# Editing a minibinder against a ZPR1-type zinc finger protein

The target is a zinc finger ZPR1-type domain-containing protein from Candidatus Verstraetearchaeota archaeon.

Target sequence: MSEEVEYYLASCPMCGVKSLKVIECEYKAPLIGKLLTITFKCENCGYRDTSVYNLELHEPTKIIFRVENAEDLNAKVIRSPTAKVSIPELGAEIKPGLRAESFVTNVEGVLQRILDIAELLLGWSETEDARRRAEAAIESIKKAMQGEMVFHLIIEDPYGNSAIIGDEKKLVVEKIRLTKP

Starting binder: MKKKKYYVVVPELDGDEVKNYQIFRLPGLGEDDPLAFLVSDEELDDPEVVAEAIEKFKEAKARR

Predicted complex (target, then binder):
């Protein structure tokens, strides 16, 4: 239910000044477990890093959250670098990667990340078909951000270090079957 | 013939250095002639290709 936040100052690995705020936050995520986030933020040079750990679940998980209205856009999203994030209705996905960003945000924040990319692609469009696809994507994402579209936010994490914290009636958590071709 | 999936690799920078990156897919990427900074699903495992794509992305963004 409630979050627990603690912090202290350390020396920044980038600039060396004792200005690195180390923020530890615990989240209780229904159906998923207790997660710890550790955020490093240097107030001198702007260095920032976030790590996410599930303290209880270490199994591959698939989380499906049905976003039906504007309140669901405020559901908290905690994503580890190993997680794939997708929204099938928008044809959008964020792949995992060795240096992929961990983030703590909400559903709207995930949509904003996708919107930023769609707007960049619009600006780089060199054909009318590419422009129309980018414009259509932007329109759909904005509709979703306004609570005017029902969609599913899907997170697949082979290490179980990701969570969605929102209306439990709209959450499904499944065990992911790992397939090796 | 199997269609390739293409992605945009978007770096997060700390000064001039790449801190981390995000890998995005949207509908229709790569269906026309692909933009120079798009990376196919198969190429994402090659760190030299990913690094080159990040540099091309930075160049494209600076021009816009």
């Amino acid at each position: 239910m409630s979050e627990e936040v603690e912090y202290y100052l350390a020396s920044c690995p980038m600039c060396g000044v004792k200005s690195l705020k180390v923020i530890e936050c615990e989240y209780k995520a229904p159906l998923i477990g207790k997660l710890l986030t550790i955020t490093f933020k240097c107030e001198n040079c702007g260095y920032r890093d976030t790590s996410v750990y599930n303290l209880e679940l270490h199994e591959p998980t698939k989380i499906i959250f049905r976003v039906e209205n504007a309140e669901d856009l405020n559901a908290k999203v905690i994503r580890s670098p190993t997680a794939k994030v997708s929204i099938p209705e928008l044809g959008a996905e964020i792949k995992p990667g060795l240096r992929a960003e961990s983030f703590v945000t909400n559903v709207e924040g995930v949509l904003q990340r996708i919107l930023d990319i769609a707007e960049l692609l619009l600006g780089w469009s060199e054909t009318e078909d590419a422009r129309r696809r980018a414009e259509a994507a932007i329109e759909s994402i904005k509709k979703a951000m306004q609570g005017e579209m029902v969609f599913h936010l899907i997170i697949e994490d082979p290490y179980g270090n990701s969570a969605i914290i929102g209306d439990e009636k709209k959450l499904v958590v499944e065990k992911i079957r790992l397939t090796k071709p | 013939m199997k269609k390739k999936k293409y992605y945009v690799v978007v770096p997060e920078l700390d000064g001039d250095e790449v801190k981390n990156y995000q890998i995005f897919r949207l509908p229709g990427l790569g269906e026309d002639d692909p933009l120079a900074f798009l990376v196919s699903d198969e190429e994402l495992d090659d760190p030299e290709v990913v690094a080159e794509a990040i540099e091309k992305f930075k160049e494209a963004k600076a021009r816009r």

All structures and binding outcomes here were computed, not measured in an experiment.

## Step 1: L26I

With L26I, the binder was predicted to bind more tightly. This loop residue kept touching the target's helical I117 and A118 but traded A92 for L121, perhaps fitting that greasy surface better. Next door, binder R25 gained a salt bridge to target E93. The variant became the parent sequence.

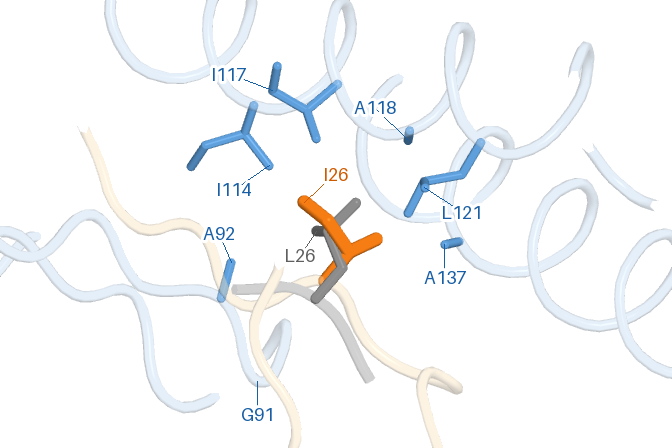
L26I near target I117, A118 and L121, with the old side chain gray, the new one orange and target residues blue. Throughout, dashed lines are the polar contacts of just the one model drawn; the text goes by what most predictions agree on, which may be fewer bonds.

## Step 2: F24R and F37L

F24R with F37L was predicted to bind far more weakly, and the binder could not be placed reliably. Both phenylalanines sat on strands, F24 against target I94 and I117, and F37 against target W124. Putting a charge between two isoleucines was probably costly, though the smaller leucine may have contributed.

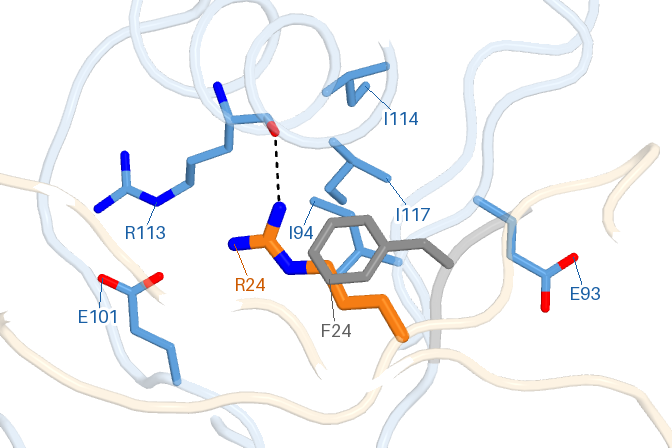
F24R near target I94, R113 and I117.

## Step 3: Q22E and K61A

Tighter binding was predicted for Q22E with K61A. On the binder's second strand, Q22 had hydrogen-bonded to target R79 and E101. Glutamate formed a salt bridge with R79, a plausible source of the gain, and a hydrogen bond to E101's backbone. In the second helix, A61 touched target W124 as lysine had. Both edits joined the parent sequence.

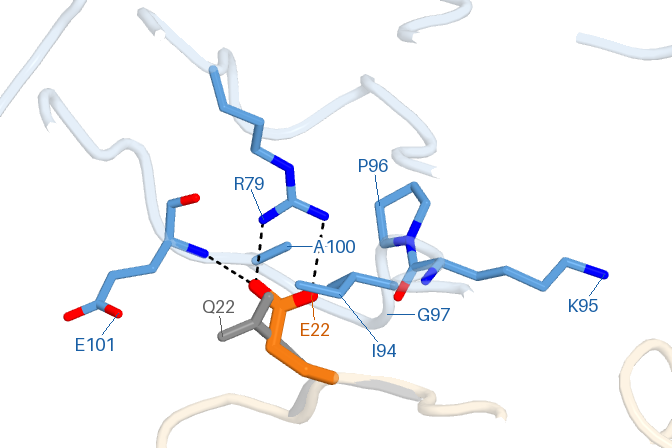
Q22E near target R79 and E101.

## Step 4: I26E and R64D

The pair I26E and R64D was predicted to bind much more weakly, with no dependable binding position. I26 had occupied a hydrophobic patch, a poor home for a carboxylate. The terminal R64 had touched target W124 and paired with E126, which would likely repel aspartate.

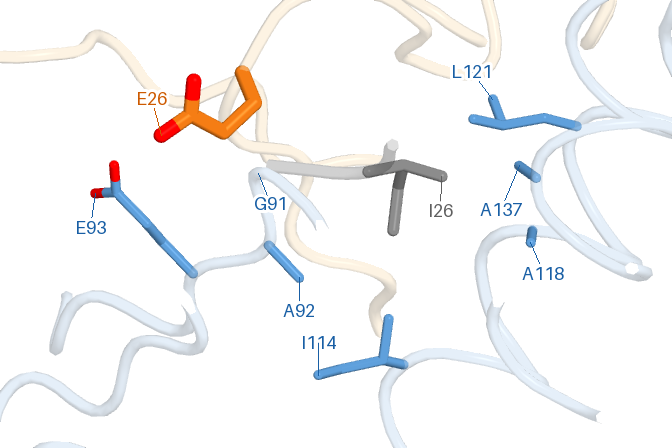
I26E, laid onto the earlier design's pose, near target I114, A118 and L121.

## Step 5: N20I

N20I alone gave much weaker predicted binding. On the second strand, N20 had rested against target R99, whereas isoleucine made backbone hydrogen bonds with L98 and R99. Binder V10 lost target I117, and binder V18 lost its bond to R99. The strand may have shifted, but the contacts did not explain so large a drop.

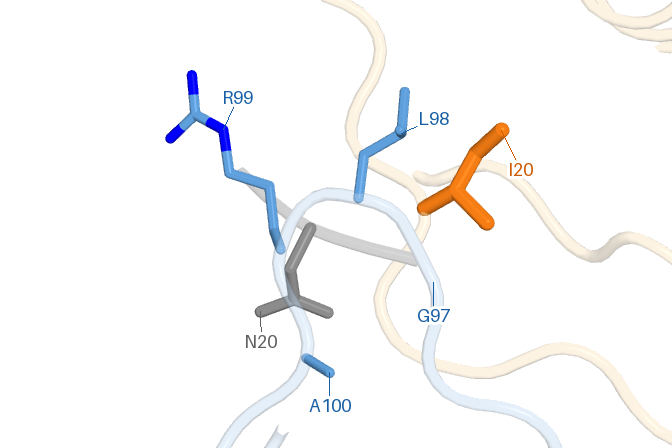
N20I near target L98 and R99.

## Step 6: P27F and D32Y

Together, P27F and D32Y were predicted to bind more weakly. In the binder's loop, F27 kept proline's contacts with target L90 and A137, lost I141 and gained a backbone bond to G91. Y32 only leaned against target R133, where aspartate had formed a salt bridge. Either the lost charge pair or the added bulk could have mattered.

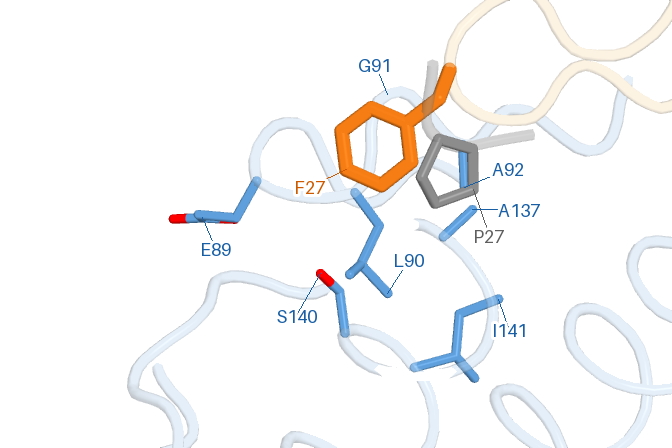
P27F near target L90, G91, A137 and I141.

## Step 7: K19L and F24K

Predicted binding was far weaker with K19L and F24K. On the second strand, L19 touched target M14 and lost lysine's backbone bond to R99. K24 still reached target I94 and I117, but brought a charge to that nonpolar site, echoing the arginine in step 2.

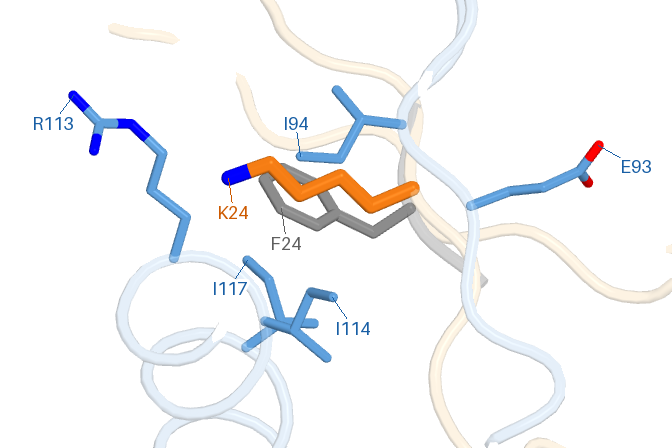
F24K near target I94, R113 and I117.

## Step 8: N20H and R25M

N20H with R25M was predicted to bind about as tightly as the parent sequence, which was retained. H20 stayed against target R99 and also reached E101. M25 preserved arginine's backbone pairing with target E93, suggesting that the main chain mattered more here than the charge.

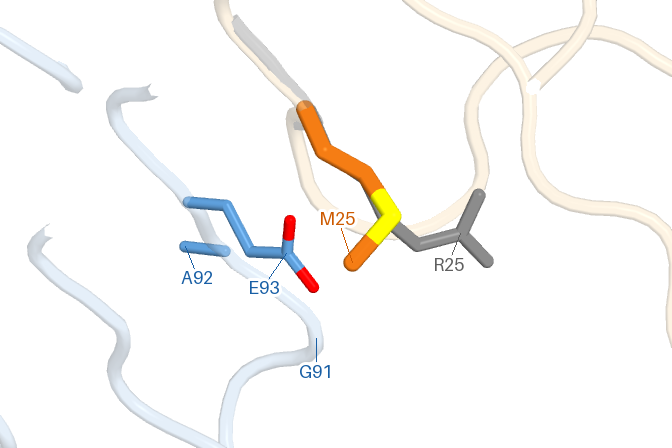
R25M near target G91 and E93.

## Step 9: Y21F

Y21F left predicted binding essentially unchanged and was not kept. Like tyrosine, phenylalanine lay against target G97 and L98 and bonded to their backbone. The hydroxyl appeared dispensable.

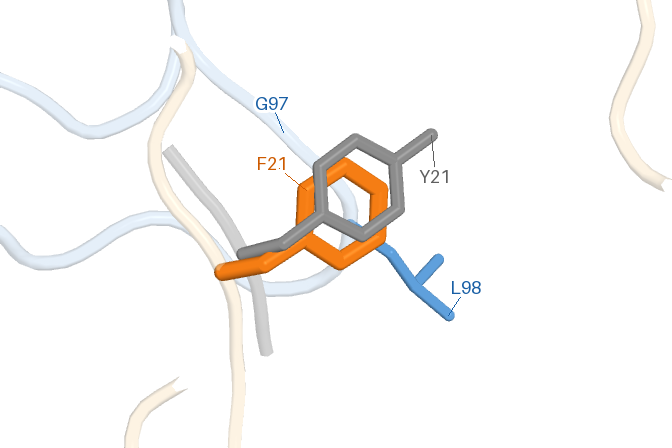
Y21F near target G97 and L98.

## Step 10: D32Q and L35V

The loop edits D32Q and L35V made little difference to predicted binding and were dropped. Q32 gave up the salt bridge to target R133, so that pair seemed optional. L35 had only grazed target L121 and W124, and valine still brushed L121.

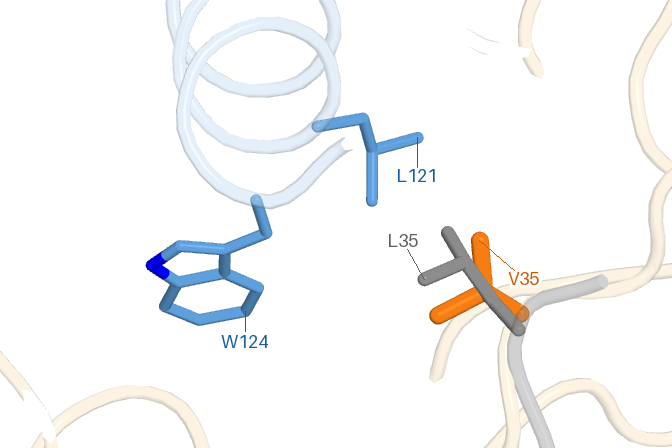
L35V near target L121 and W124.

## Step 11: N20K and E22H

With N20K and E22H, the binder was predicted to bind far more weakly, and its placement became uncertain. Lysine put a positive charge where N20 had met target R99, while histidine removed the acid that had paired with target R79. Both plausibly suited these arginines poorly.

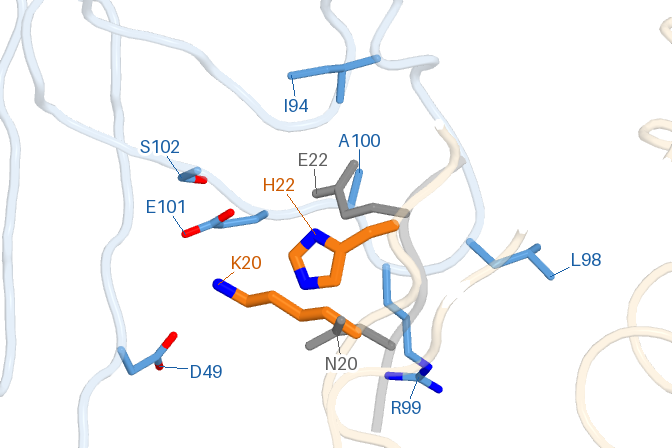
N20K and E22H near target I94, R99 and E101.

## Step 12: F57N and A60I

Much weaker binding was predicted for F57N with A60I, both in the second helix. F57 had covered target L120 and W124, but the small, polar asparagine only skimmed W124. I60 touched W124 as alanine had. Lost hydrophobic cover was the likelier cause, though crowding by isoleucine remained possible.

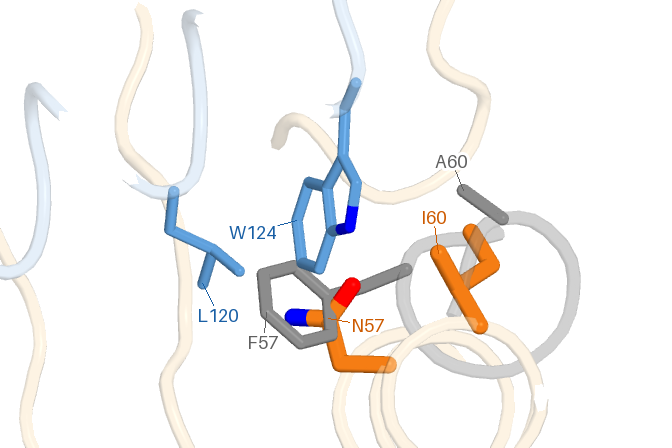
F57N and A60I near target L120 and W124.

## Step 13: G28E and L44D

G28E with L44D was predicted to bind more weakly. In the loop, E28 touched target R133 and bonded to it through the backbone, where glycine had made only slight contact. In the first helix, D44 lost leucine's contact with target K95. Neither new acid formed a salt bridge, and binder Y21 slipped from target G97 toward R99.

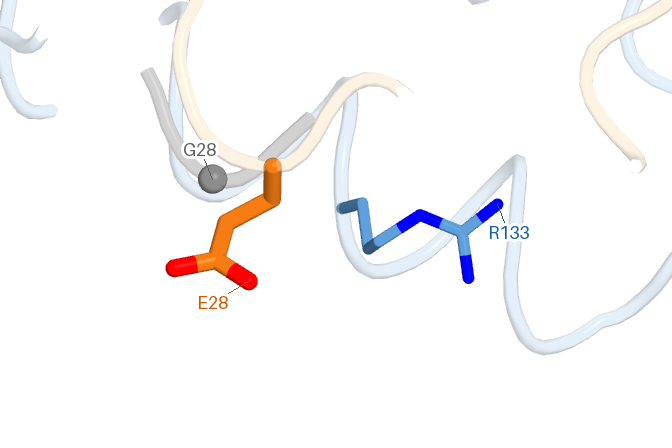
G28E near target R133.

## Step 14: F24Y and F57E

The variant with F24Y and F57E was predicted to bind far more weakly. Y24 kept target I94 and I117 and added R113, while E57 kept target W124 but lost L120. As in step 12, a polar residue at 57 may have been the problem, although the new hydroxyl at 24 could not be excluded.

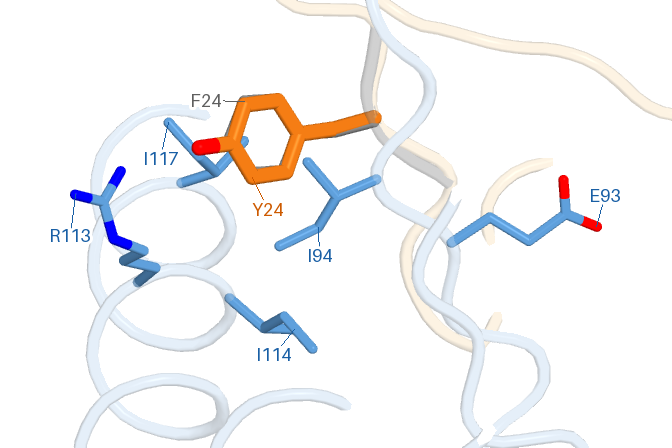
F24Y near target I94, R113 and I117.

## Step 15: N20T and E22K

N20T with E22K sharply weakened predicted binding. T20 made only faint contact with target R99. K22 lost the salt bridge to target R79 and hardly reached E101. Reversing the charge beside an arginine was a likely penalty, but threonine, β-branched like the isoleucine in step 5, may also have hurt.

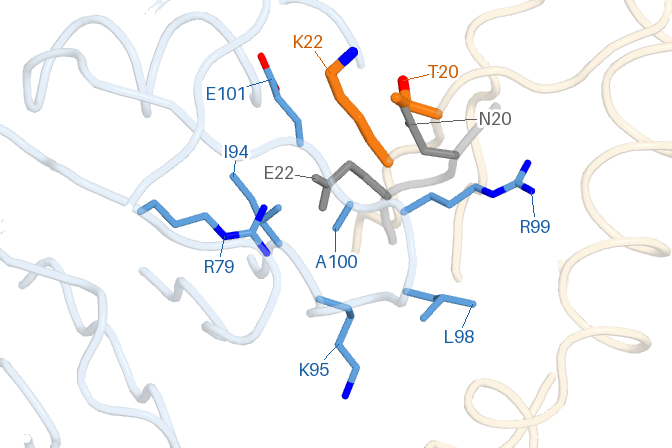
E22K and N20T near target R79, R99 and E101.

## Step 16: F24L and F57M

Combining F24L and F57M gave weaker predicted binding. L24 preserved the contacts with target I94 and I117. M57, though hydrophobic, lost target L120 and scarcely met W124, and binder F37 also came away from L121 and W124.

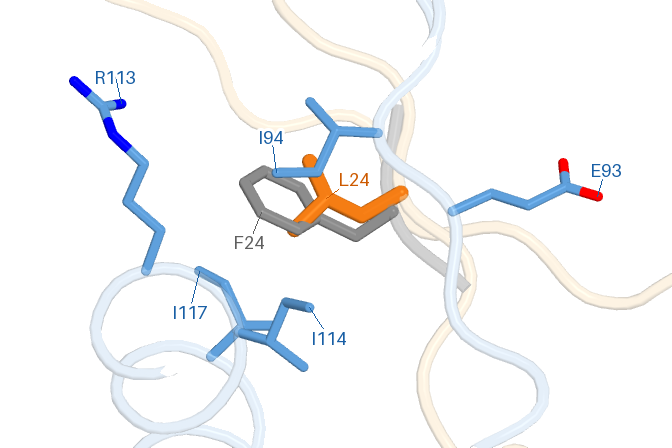
F24L near target I94 and I117.

## Step 17: F24L and F37M

F24L with F37M was predicted to bind about as tightly as the parent sequence, which stayed in place. L24 again met target I94 and I117, while M37 lost phenylalanine's contacts with L121 and W124. This tolerance pointed to F57M as the liability in step 16, and to F24R in step 2.

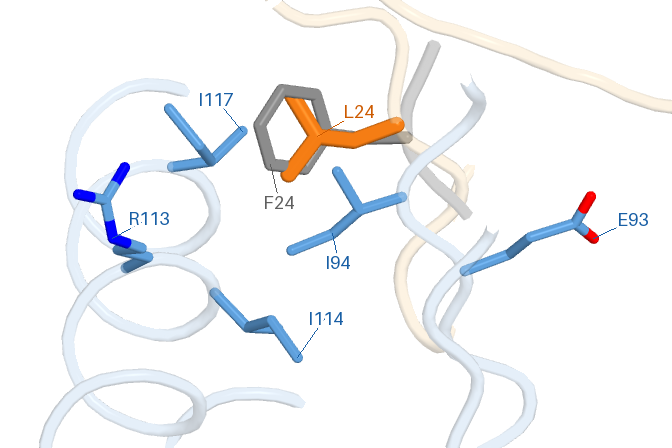
F24L near target I94, I114 and I117.

## Step 18: Y21S and I26L

Y21S with I26L was predicted to bind more tightly. S21 kept the backbone pairing with target G97 and L98 and, in place of the ring's contacts, added a hydrogen bond to L98's backbone. L26 kept target I117 and A118 but exchanged L121 for I114. Since step 1 had favored isoleucine, serine may have driven the gain, but it was never tested alone. Both edits were kept.

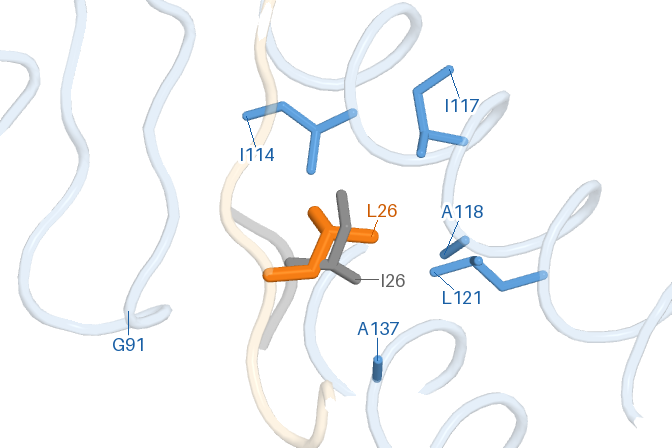
I26L near target I114, I117, A118 and L121.

## What this target wants from a binder

Step 18 produced the best design, predicted to bind far more tightly than the start, with a confidently modelled interface. Position 26 had returned to leucine, leaving Y21S, Q22E and K61A as the net edits.

Final binder: MKKKKYYVVVPELDGDEVKNSEIFRLPGLGEDDPLAFLVSDEELDDPEVVAEAIEKFKEAAARR

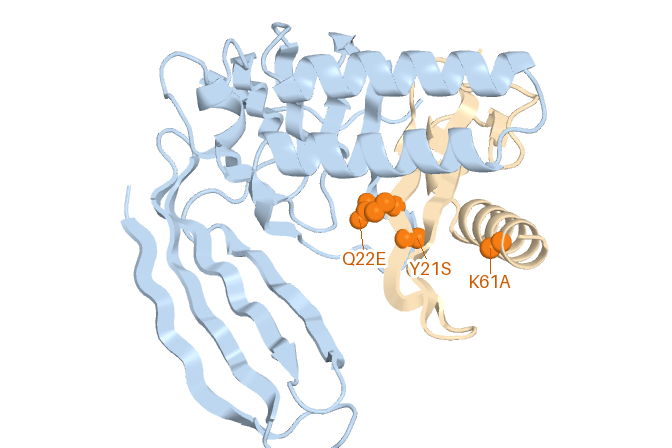
The final complex, with the target pale blue, the binder pale orange and side chains that differ from the start as orange spheres.

The predictions favor a binder strand whose positions 21, 23 and 25 pair through their backbone with target E93 to L98. Side chains at 21 and 25 had some freedom, and serine at 21 offered an extra hydrogen bond. Beside them, the predictions favor glutamate at 22, facing target R79, and asparagine or histidine at 20.

They also favor hydrophobic cover for the target's helix from I114 to W124: phenylalanine or leucine at binder position 24, leucine or isoleucine at 26, and phenylalanine at 57. Binder F37 and the salt bridge from D32 appeared less important.

Isoleucine at 20 is the clearest thing to avoid. On the evidence of paired edits, the predictions also disfavor charges at 24 and 26, lysine or histidine at 22, and polar residues or methionine at 57.